Engineer: The target is a RelE/ParE family toxin of a type II toxin-antitoxin system, from a Saprospiraceae bacterium: MEIRFAKTATFDLNNILEYHSNEWGEKAAVKFQSKLEHLMNLISSNSYLGVLENSWNRIYGILLIKNVRVYYRIRDEKLIIPALKTESLTKIPYTKASIKIKI

The starting antibody Fv, numbered sequentially along each chain, is: VH: QVQLVQSGAEVKKPGSSVKVSCKSSGGNLIFSATSWVRQAPGQGLDWMGGINLFYRRIAYAQKFQGRVTISADIFSNTAYMELNSLTSEDTAVYFCARLSFGLGGEPYEVWGQGTTVTVSS VL: QSALTQPPAVSGTPGQRVTISCSGSDSNIGKRGVNWYQQFPGTAPKLLIYSNKPASSVVPDRFSGSKSGTSASLAISGLQSEDEAEYYCAASHYFAAIAVFGGGTQLTVL

In silico complex, binder last:
């Protein structure tokens, strides 16, 4: 199945990866990438793994890791990812000044 | 299980261009980095450039800057390297190598079989 | 402009421990883990060491990588005749898609 990230999802992805790379180091960013790849392969094999989150647009949601949800749609044998979103658990009181140099 | 199959050997005239393809038989190119490395007869490994589609990064070695173009086609799961303005010094075996990671963060790197490019006058 | 410097040749006898050095700078080895590749004549290189650690469980335990400051070393203990090959160090940045290779070291098993 062909996998496509919408531009909005690519933006979400880069923000999440910068957070992991800066907060938890390069190894965590690599593990995040490999988990996302694995999830895409699972959905390609079983399209209804996620929960229908938007019936109007037939968008499914599935948890990738703690506090990160992947939204996807399947059409014409394409797996389309319109968004990756963090859940509203970002009440942690810290600043981006603690973010280390990234890639 | 990932395999990289490169396009066949080429014989080129000086001043021409060559485009080498590197097709992946498994995995998704989006989740990997692909490097292009050449090796002239009796010489060491000469890194030409690389592409990381996941982070949208492309890099070229300084000595090839302006002559090399690296690209990928996600639909065909194929990476490409094009080298322009060939000289006899570009006679070499050209390799693609793909790096991805398993769930535990373990590296998985696969090399293509190599593409021999011969530039003769 | 050789970014990583390796000795051109190293030799040893079966059963010995040999090391192959790799010298770089603060901008490469000083900041990055070091990869090591093994290459036999007529074949593609094979990744042995990724970021100073064995690349997989199938890499024999007698191969190890280490790094100190701007230098790195590949150690081969219990040297075997099949270890005779060319060895390359590399400093790479996966996320930026950048790599730098050393000039290579021919290991001869006497």
């Amino acid at each position: 199945m062909e996998i496509r990230f919408a531009k909005t999802a690519t933006f979400d992805l880069n923000n999440i990866l910068e957070y992991h790379s800066n907060e938890w180091g390069e190894k965590a960013a690599v593990k995040f990438q490999s988990k996302l790849e694995h999830l895409m392969n699972l959905i390609s094999s079983n399209s209804y793994l996620g929960v229908l989150e938007n019936s109007w647009n037939r968008i499914y949601g599935i948890l990738l890791i703690k506090n990160v949800r992947v939204y996807y749609r399947i059409r014409d044998e394409k797996l389309i990812i319109p968004a990756l979103k963090t859940e509203s658990l970002t009440k942690i009181p810290y600043t981006k000044a603690s973010i280390k140099i990234k890639i | 299980q990932v395999q990289l199959v490169q396009s066949g050997a080429e014989v080129k005239k000086p001043g021409s261009s060559v485009k080498v393809s590197c097709k992946s038989s498994g995995g998704n190119l989006i989740f990997s980095a692909t490097s292009w490395v050449r090796q002239a007869p009796g010489q060491g490994l000469d890194w030409m450039g690389g592409i990381n589609l996941f982070y949208r990064r492309i890099a070229y070695a300084q000595k090839f800057q302006g002559r090399v173009t690296i690209s990928a086609d996600i639909f065909s799961n194929t990476a490409y390297m094009e080298l322009n303005s060939l000289t006899s010094e570009d006679t070499a075996v050209y390799f693609c190598a793909r790096l991805s990671f398993g769930l535990g963060g373990e590296p998985y790197e696969v090399w293509g079989q190599g593409t021999t490019v011969t530039v003769s006058s | 402009q050789s970014a990583l410097t390796q000795p051109p040749a190293v030799s040893g006898t079966p059963g010995q421990r040999v090391t192959i050095s790799c010298s770089g700078s603060d901008s490469n080895i000083g900041k990055r883990g070091v990869n090591w590749y093994q290459q036999f004549p007529g074949t593609a290189p094979k990744l042995l060491i990724y970021s100073n650690k064995p690349a997989s469980s199938v890499v024999p335990d007698r191969f190890s990588g280490s790094k100190s400051g701007t230098s790195a070393s590949l150690a081969i203990s219990g040297l075997q005749s099949e270890d005779e090959a060319e060895y390359y160090c590399a400093a790479s940045h996966y996320f930026a898609a950048i790599a730098v290779f050393g000039g290579g070291t021919q290991l001869t098993v006497l």

How does it sit?

Analyst: Every structure and outcome here is a computed prediction, not a laboratory measurement. Heavy Phe31 lies against target Phe5, Leu36, Glu37 and Met40, and heavy Phe54 against target Leu13, Leu17, Gln33 and Leu36. CDR-H3 follows the helix from target Val30 to His38, while light Tyr94 hydrogen-bonds to target Gln33.

Engineer: How do light Gly33 to Asp, His93 to Val and Phe95 to Val change binding?

Analyst: They boost predicted binding and carry forward. In CDR-L3, Val95 trades the ring's packing on target Glu26, Ala29 and Val30 for a backbone hydrogen bond to Glu26, and light Tyr94 gains one too. The smaller residue may let the loop settle closer, though no mutation is tested alone.

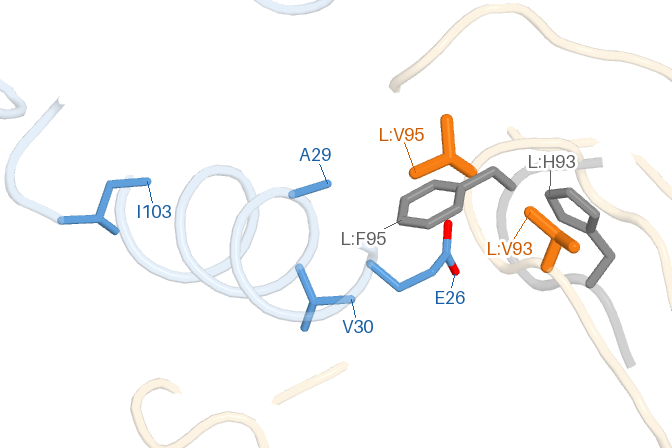
Light Phe95 to Val and His93 to Val near target Glu26, Ala29 and Val30, with old side chains gray, new ones orange and target residues blue. Only one of the repeated predictions is pictured each time, with dashes for its possible hydrogen bonds; the text counts only contacts that most of the models share.

Engineer: Suppose we introduce heavy Tyr55 to Phe, heavy Arg56 to His and light Tyr94 to Arg.

Analyst: Binding would probably weaken. In CDR-H2, Phe55 packs more broadly and His56 hydrogen-bonds to target Asn14. But light Arg94 loses the tyrosine's contacts with target Val30 and Gln33, plausibly the greater cost.

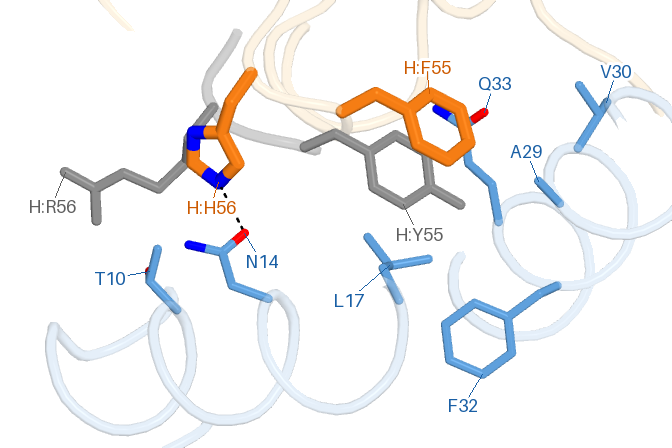
Heavy Tyr55 to Phe and Arg56 to His near target Thr10, Asn14, Leu17 and Ala29.

Engineer: Rank heavy Phe31 to Tyr, heavy Ser32 to Asn and light Tyr94 to Asn against the best design so far.

Analyst: The best design so far is predicted to bind far more strongly. The variant has no reliable placement, so I can only infer: a hydroxyl may suit heavy Phe31's largely greasy site poorly, and asparagine cannot replace light Tyr94's ring.

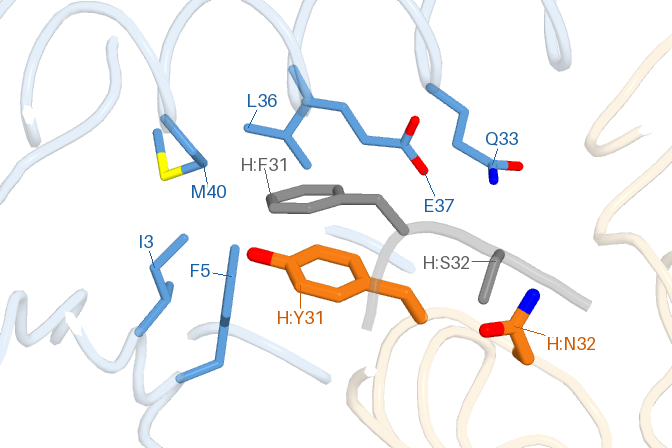
Heavy Phe31 to Tyr and Ser32 to Asn near target Phe5, Gln33, Leu36 and Met40.

Engineer: What do heavy Phe54 to Gln, heavy Arg56 to Leu and light Val93 to Tyr do?

Analyst: They sharply erode predicted binding, leaving the pose uncertain. Heavy Phe54 nestles among target Leu13, Phe32 and Leu36, where a polar amide is presumably a poor substitute.

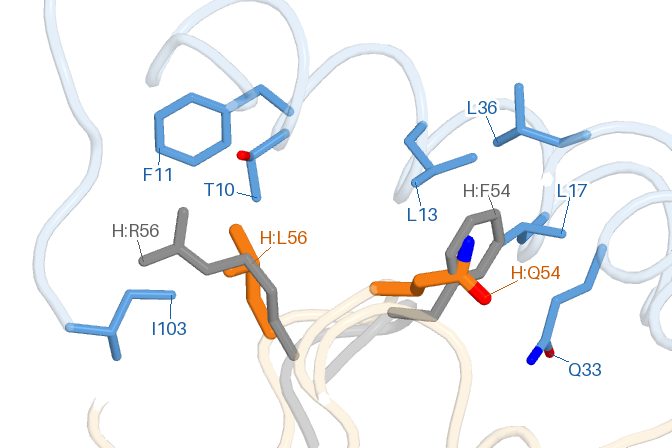
Heavy Phe54 to Gln and Arg56 to Leu near target Thr10, Leu13, Leu17 and Leu36.

Engineer: What would happen with heavy Ile30 to Phe and Ala33 to Arg?

Analyst: Binding would likely improve, so both stay. In CDR-H1, position 30 switches from target Ile3 and Phe5 to the strand bearing Ile99 and Ile101. Heavy Phe31 also reaches Ile101, leaving target Phe5 and Met40. The larger ring may suit these isoleucines, although Arg33, without steady contact, could help indirectly.

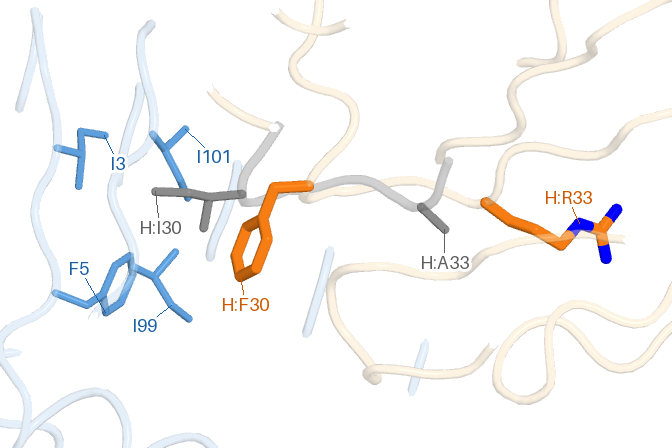
Heavy Ile30 to Phe and Ala33 to Arg, with target Ile3, Phe5, Ile99 and Ile101.

Engineer: Which binds more strongly, the best design so far or a variant with heavy Ser32 to Ile and light Asp33 to Asn?

Analyst: The best design so far, as modelled. Light Asn33 replaces a like-charge encounter with target Glu26 by a hydrogen bond, which looks helpful, and heavy Ile32 only grazes target Gln33, as serine does. The contacts don't explain the loss.

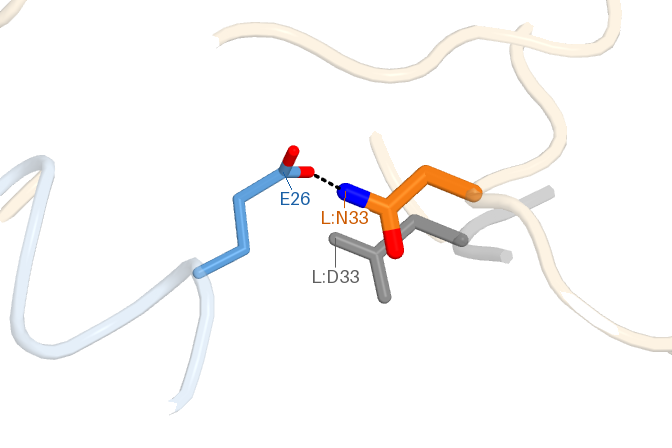
Light Asp33 to Asn beside target Glu26.

Engineer: Explain the effect of heavy Ser32 to Leu and light Tyr94 to Trp.

Analyst: Predicted binding falls steeply. Trp94 still covers target Val30 and Gln33 but loses the hydrogen bond to Gln33, and Leu32 makes no steady contact. Heavy Phe30 also leaves target Ile101, so the added bulk may unsettle the wider fit.

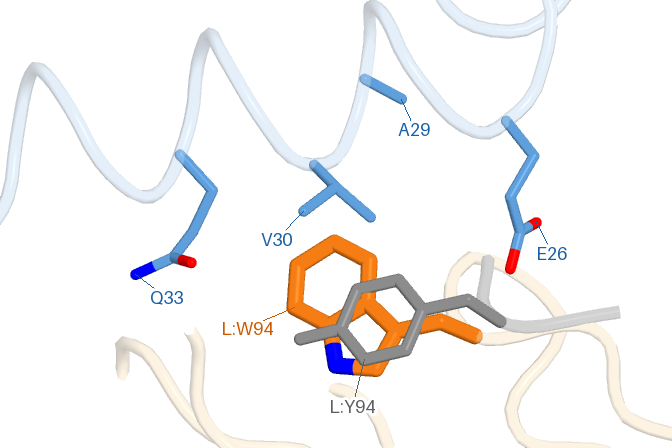
Light Tyr94 to Trp near target Glu26, Val30 and Gln33.

Engineer: Suppose the next step is heavy Asn28 to Ser, heavy Tyr55 to Phe and light Ala99 to Ser.

Analyst: Binding would likely strengthen, and this becomes the best design so far. Phe55 gives up a hydrogen bond to target Ala29's backbone but adds Gln33 to its packing on Leu17 and Ala29. Ser28 loses a hydrogen bond to target Lys102, and Ser99 makes no steady contact. Nonpolar packing may outweigh the lost bonds, but Phe55 also appears in an earlier losing variant, so credit stays with the set.

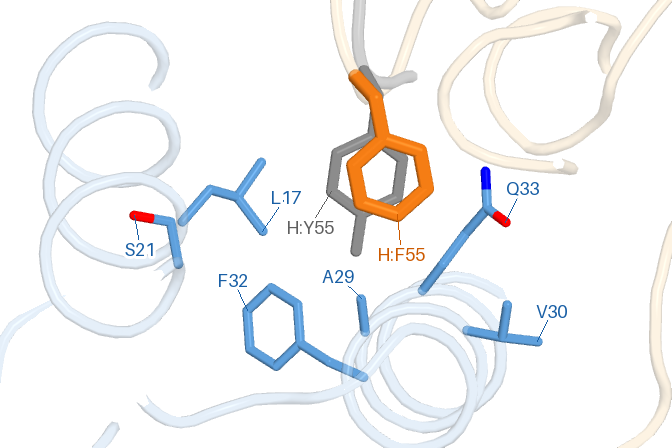
Heavy Tyr55 to Phe near target Leu17, Ala29 and Gln33.

Engineer: How do heavy Ser32 to Asp and Phe101 to Pro compare with that design?

Analyst: The variant is predicted to be weaker. Asp32 puts negative charge near target Glu37. In CDR-H3, Pro101 keeps contact with target Val30 but loses the backbone hydrogen bond to Ser34, consistent with proline lacking an amide hydrogen. Either could hurt.

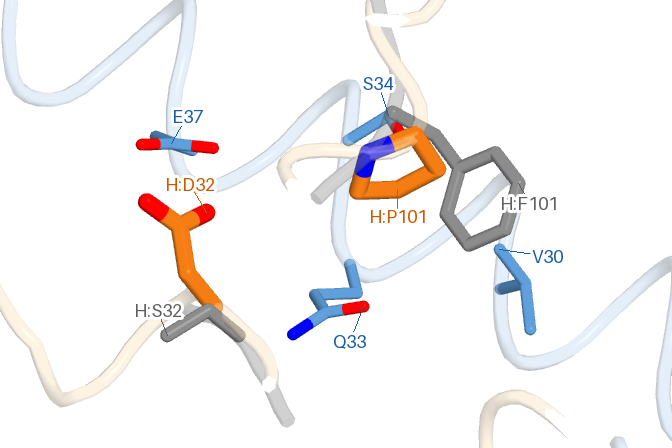
Heavy Phe101 to Pro and Ser32 to Asp near target Val30, Ser34 and Glu37.

Engineer: How do heavy Phe55 to Ser and light Tyr94 to His affect binding?

Analyst: They erode it greatly in the prediction, and no dependable pose emerges. Serine is probably too small to cover target Leu17 and Ala29, and histidine may not reproduce tyrosine's reach to target Gln33.

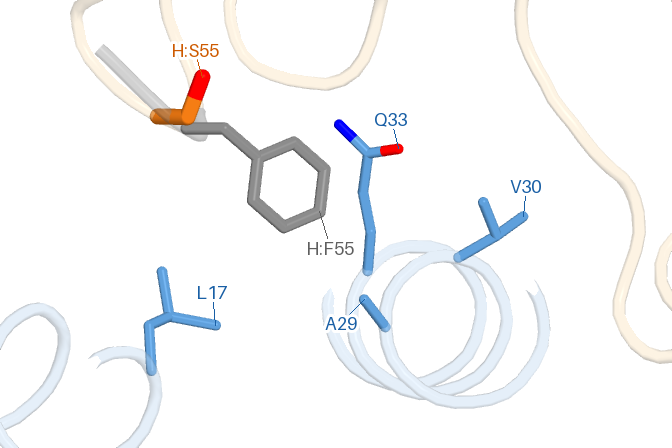
Heavy Phe55 to Ser, laid onto the earlier design's pose, near target Leu17, Ala29 and Gln33.

Engineer: What if we make heavy Phe54 to Gly and Arg56 to Lys?

Analyst: Binding would probably be much weaker. Lys56 rests on target Asn14 as arginine does. Gly54 gains a backbone hydrogen bond to Asn14 but vacates the hydrophobic patch of target Leu13, Leu17, Phe32 and Leu36, the likelier cause. Heavy Phe30 and Phe31 also leave target Ile101.

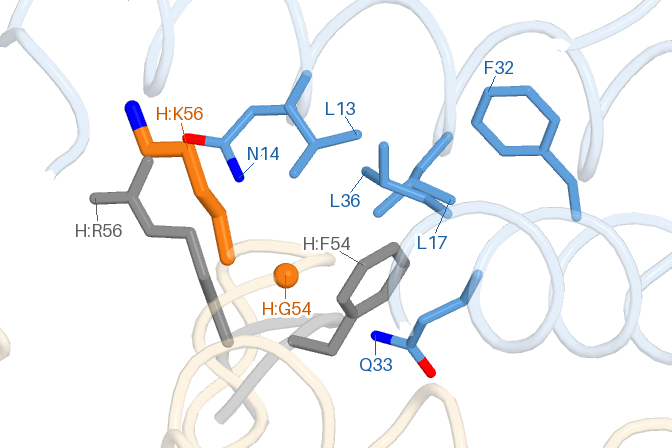
Heavy Phe54 to Gly and Arg56 to Lys near target Leu13, Asn14, Leu17, Phe32 and Leu36.

Engineer: Rank heavy Thr34 to Ile, Ile58 to Thr and Tyr108 to Ser against the best design so far.

Analyst: They look equivalent in the prediction, so nothing is adopted. None of these positions steadily touches the target, before or after.

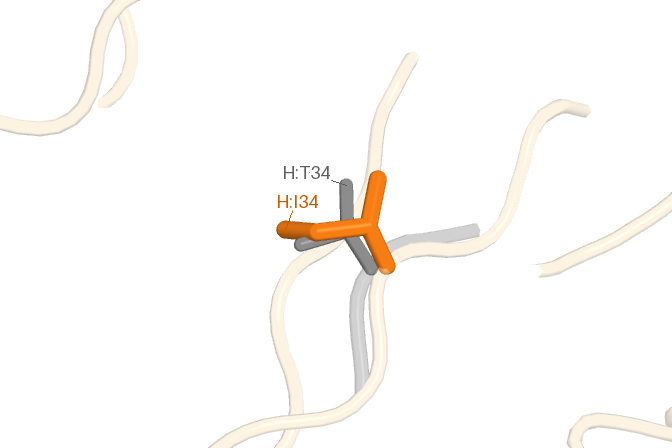
Heavy Thr34 to Ile, with no target residue close enough to draw.

Engineer: What do heavy Thr34 to Ile and Tyr108 to Ser do alongside light Ala96 to Lys?

Analyst: They leave predicted binding about as it is and are not kept. All lack steady target contact, so the new charge in CDR-L3 apparently finds no partner.

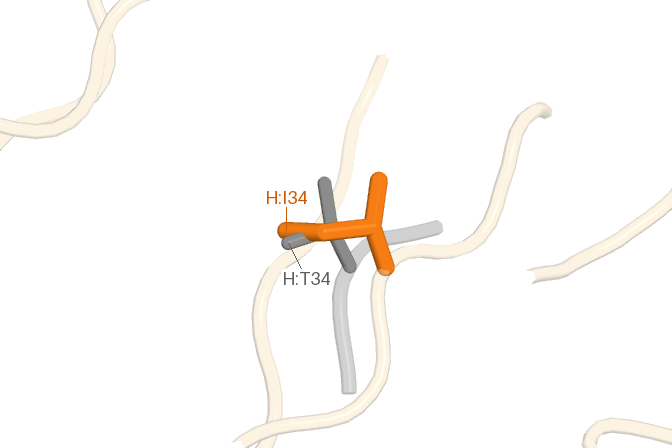
Heavy Thr34 to Ile, with no target residue in range.

Engineer: Suppose we introduce heavy Phe55 to Tyr, light Val93 to His and light Val95 to Tyr.

Analyst: Binding would probably weaken greatly, and the placement becomes unreliable. Heavy Tyr55 and light His93 both fit the starting design, which casts suspicion on light Tyr95 beside target Glu26. Yet phenylalanine also fits there at the start, so the combination may be responsible.

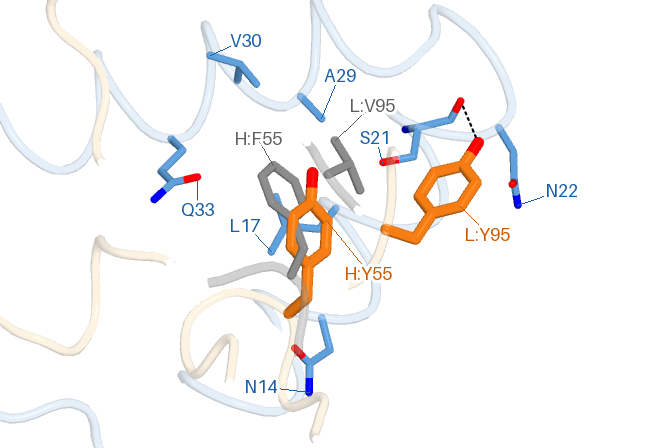
Heavy Phe55 to Tyr and light Val95 to Tyr near target Leu17, Ala29, Val30 and Gln33.

Engineer: Which is stronger, the best design so far or one with heavy Ile58 to Thr and light Lys31 to Ser?

Analyst: Neither; their predicted binding is similar, and the best design so far stands. Both positions lack steady target contact with either side chain.

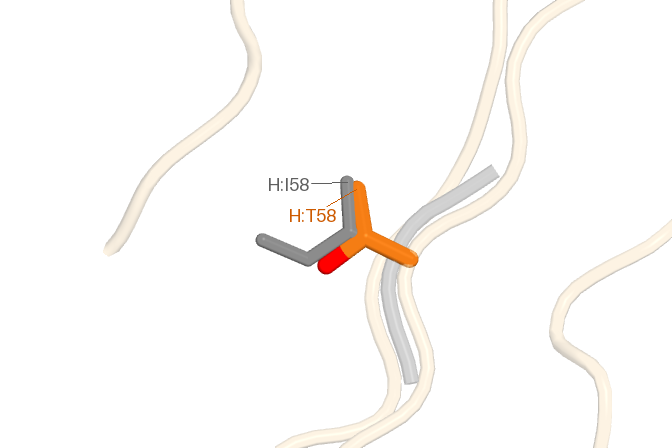
Heavy Ile58 to Thr, with no target residue near enough to show.

Engineer: Which design is best overall?

Analyst: The one carrying heavy Ser28, Phe30, Arg33 and Phe55 with light Asp33, Val93, Val95 and Ser99. It has a confident modelled interface and far better predicted binding than the start: VH: QVQLVQSGAEVKKPGSSVKVSCKSSGGSLFFSRTSWVRQAPGQGLDWMGGINLFFRRIAYAQKFQGRVTISADIFSNTAYMELNSLTSEDTAVYFCARLSFGLGGEPYEVWGQGTTVTVSS VL: QSALTQPPAVSGTPGQRVTISCSGSDSNIGKRDVNWYQQFPGTAPKLLIYSNKPASSVVPDRFSGSKSGTSASLAISGLQSEDEAEYYCAASVYVAAISVFGGGTQLTVL

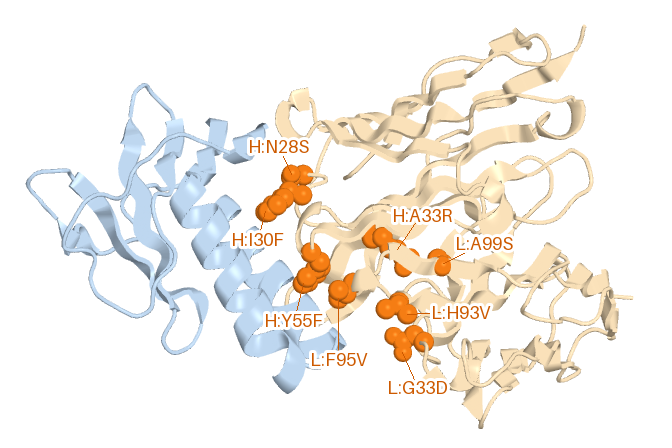
The final complex, with the target pale blue, the binder pale orange and side chains that differ from the start as orange spheres.

Engineer: What does this target want from a binder?

Analyst: The predictions favor hydrophobic rings: heavy Phe30 and Phe31 around target Ile101, heavy Phe54 among target Leu13, Leu17, Phe32 and Leu36, and heavy Phe55 over target Leu17 and Ala29. They favor a backbone at heavy 101 that can hydrogen-bond to target Ser34, a compact valine at light 95, and tyrosine at light 94, which both packs on target Gln33 and hydrogen-bonds to it.

They disfavor small or polar replacements at heavy 54 and 55. Every variant replacing light Tyr94, or putting something larger or acidic at heavy Ser32, also fares worse. Since mutations always come in groups, these are patterns rather than isolated effects.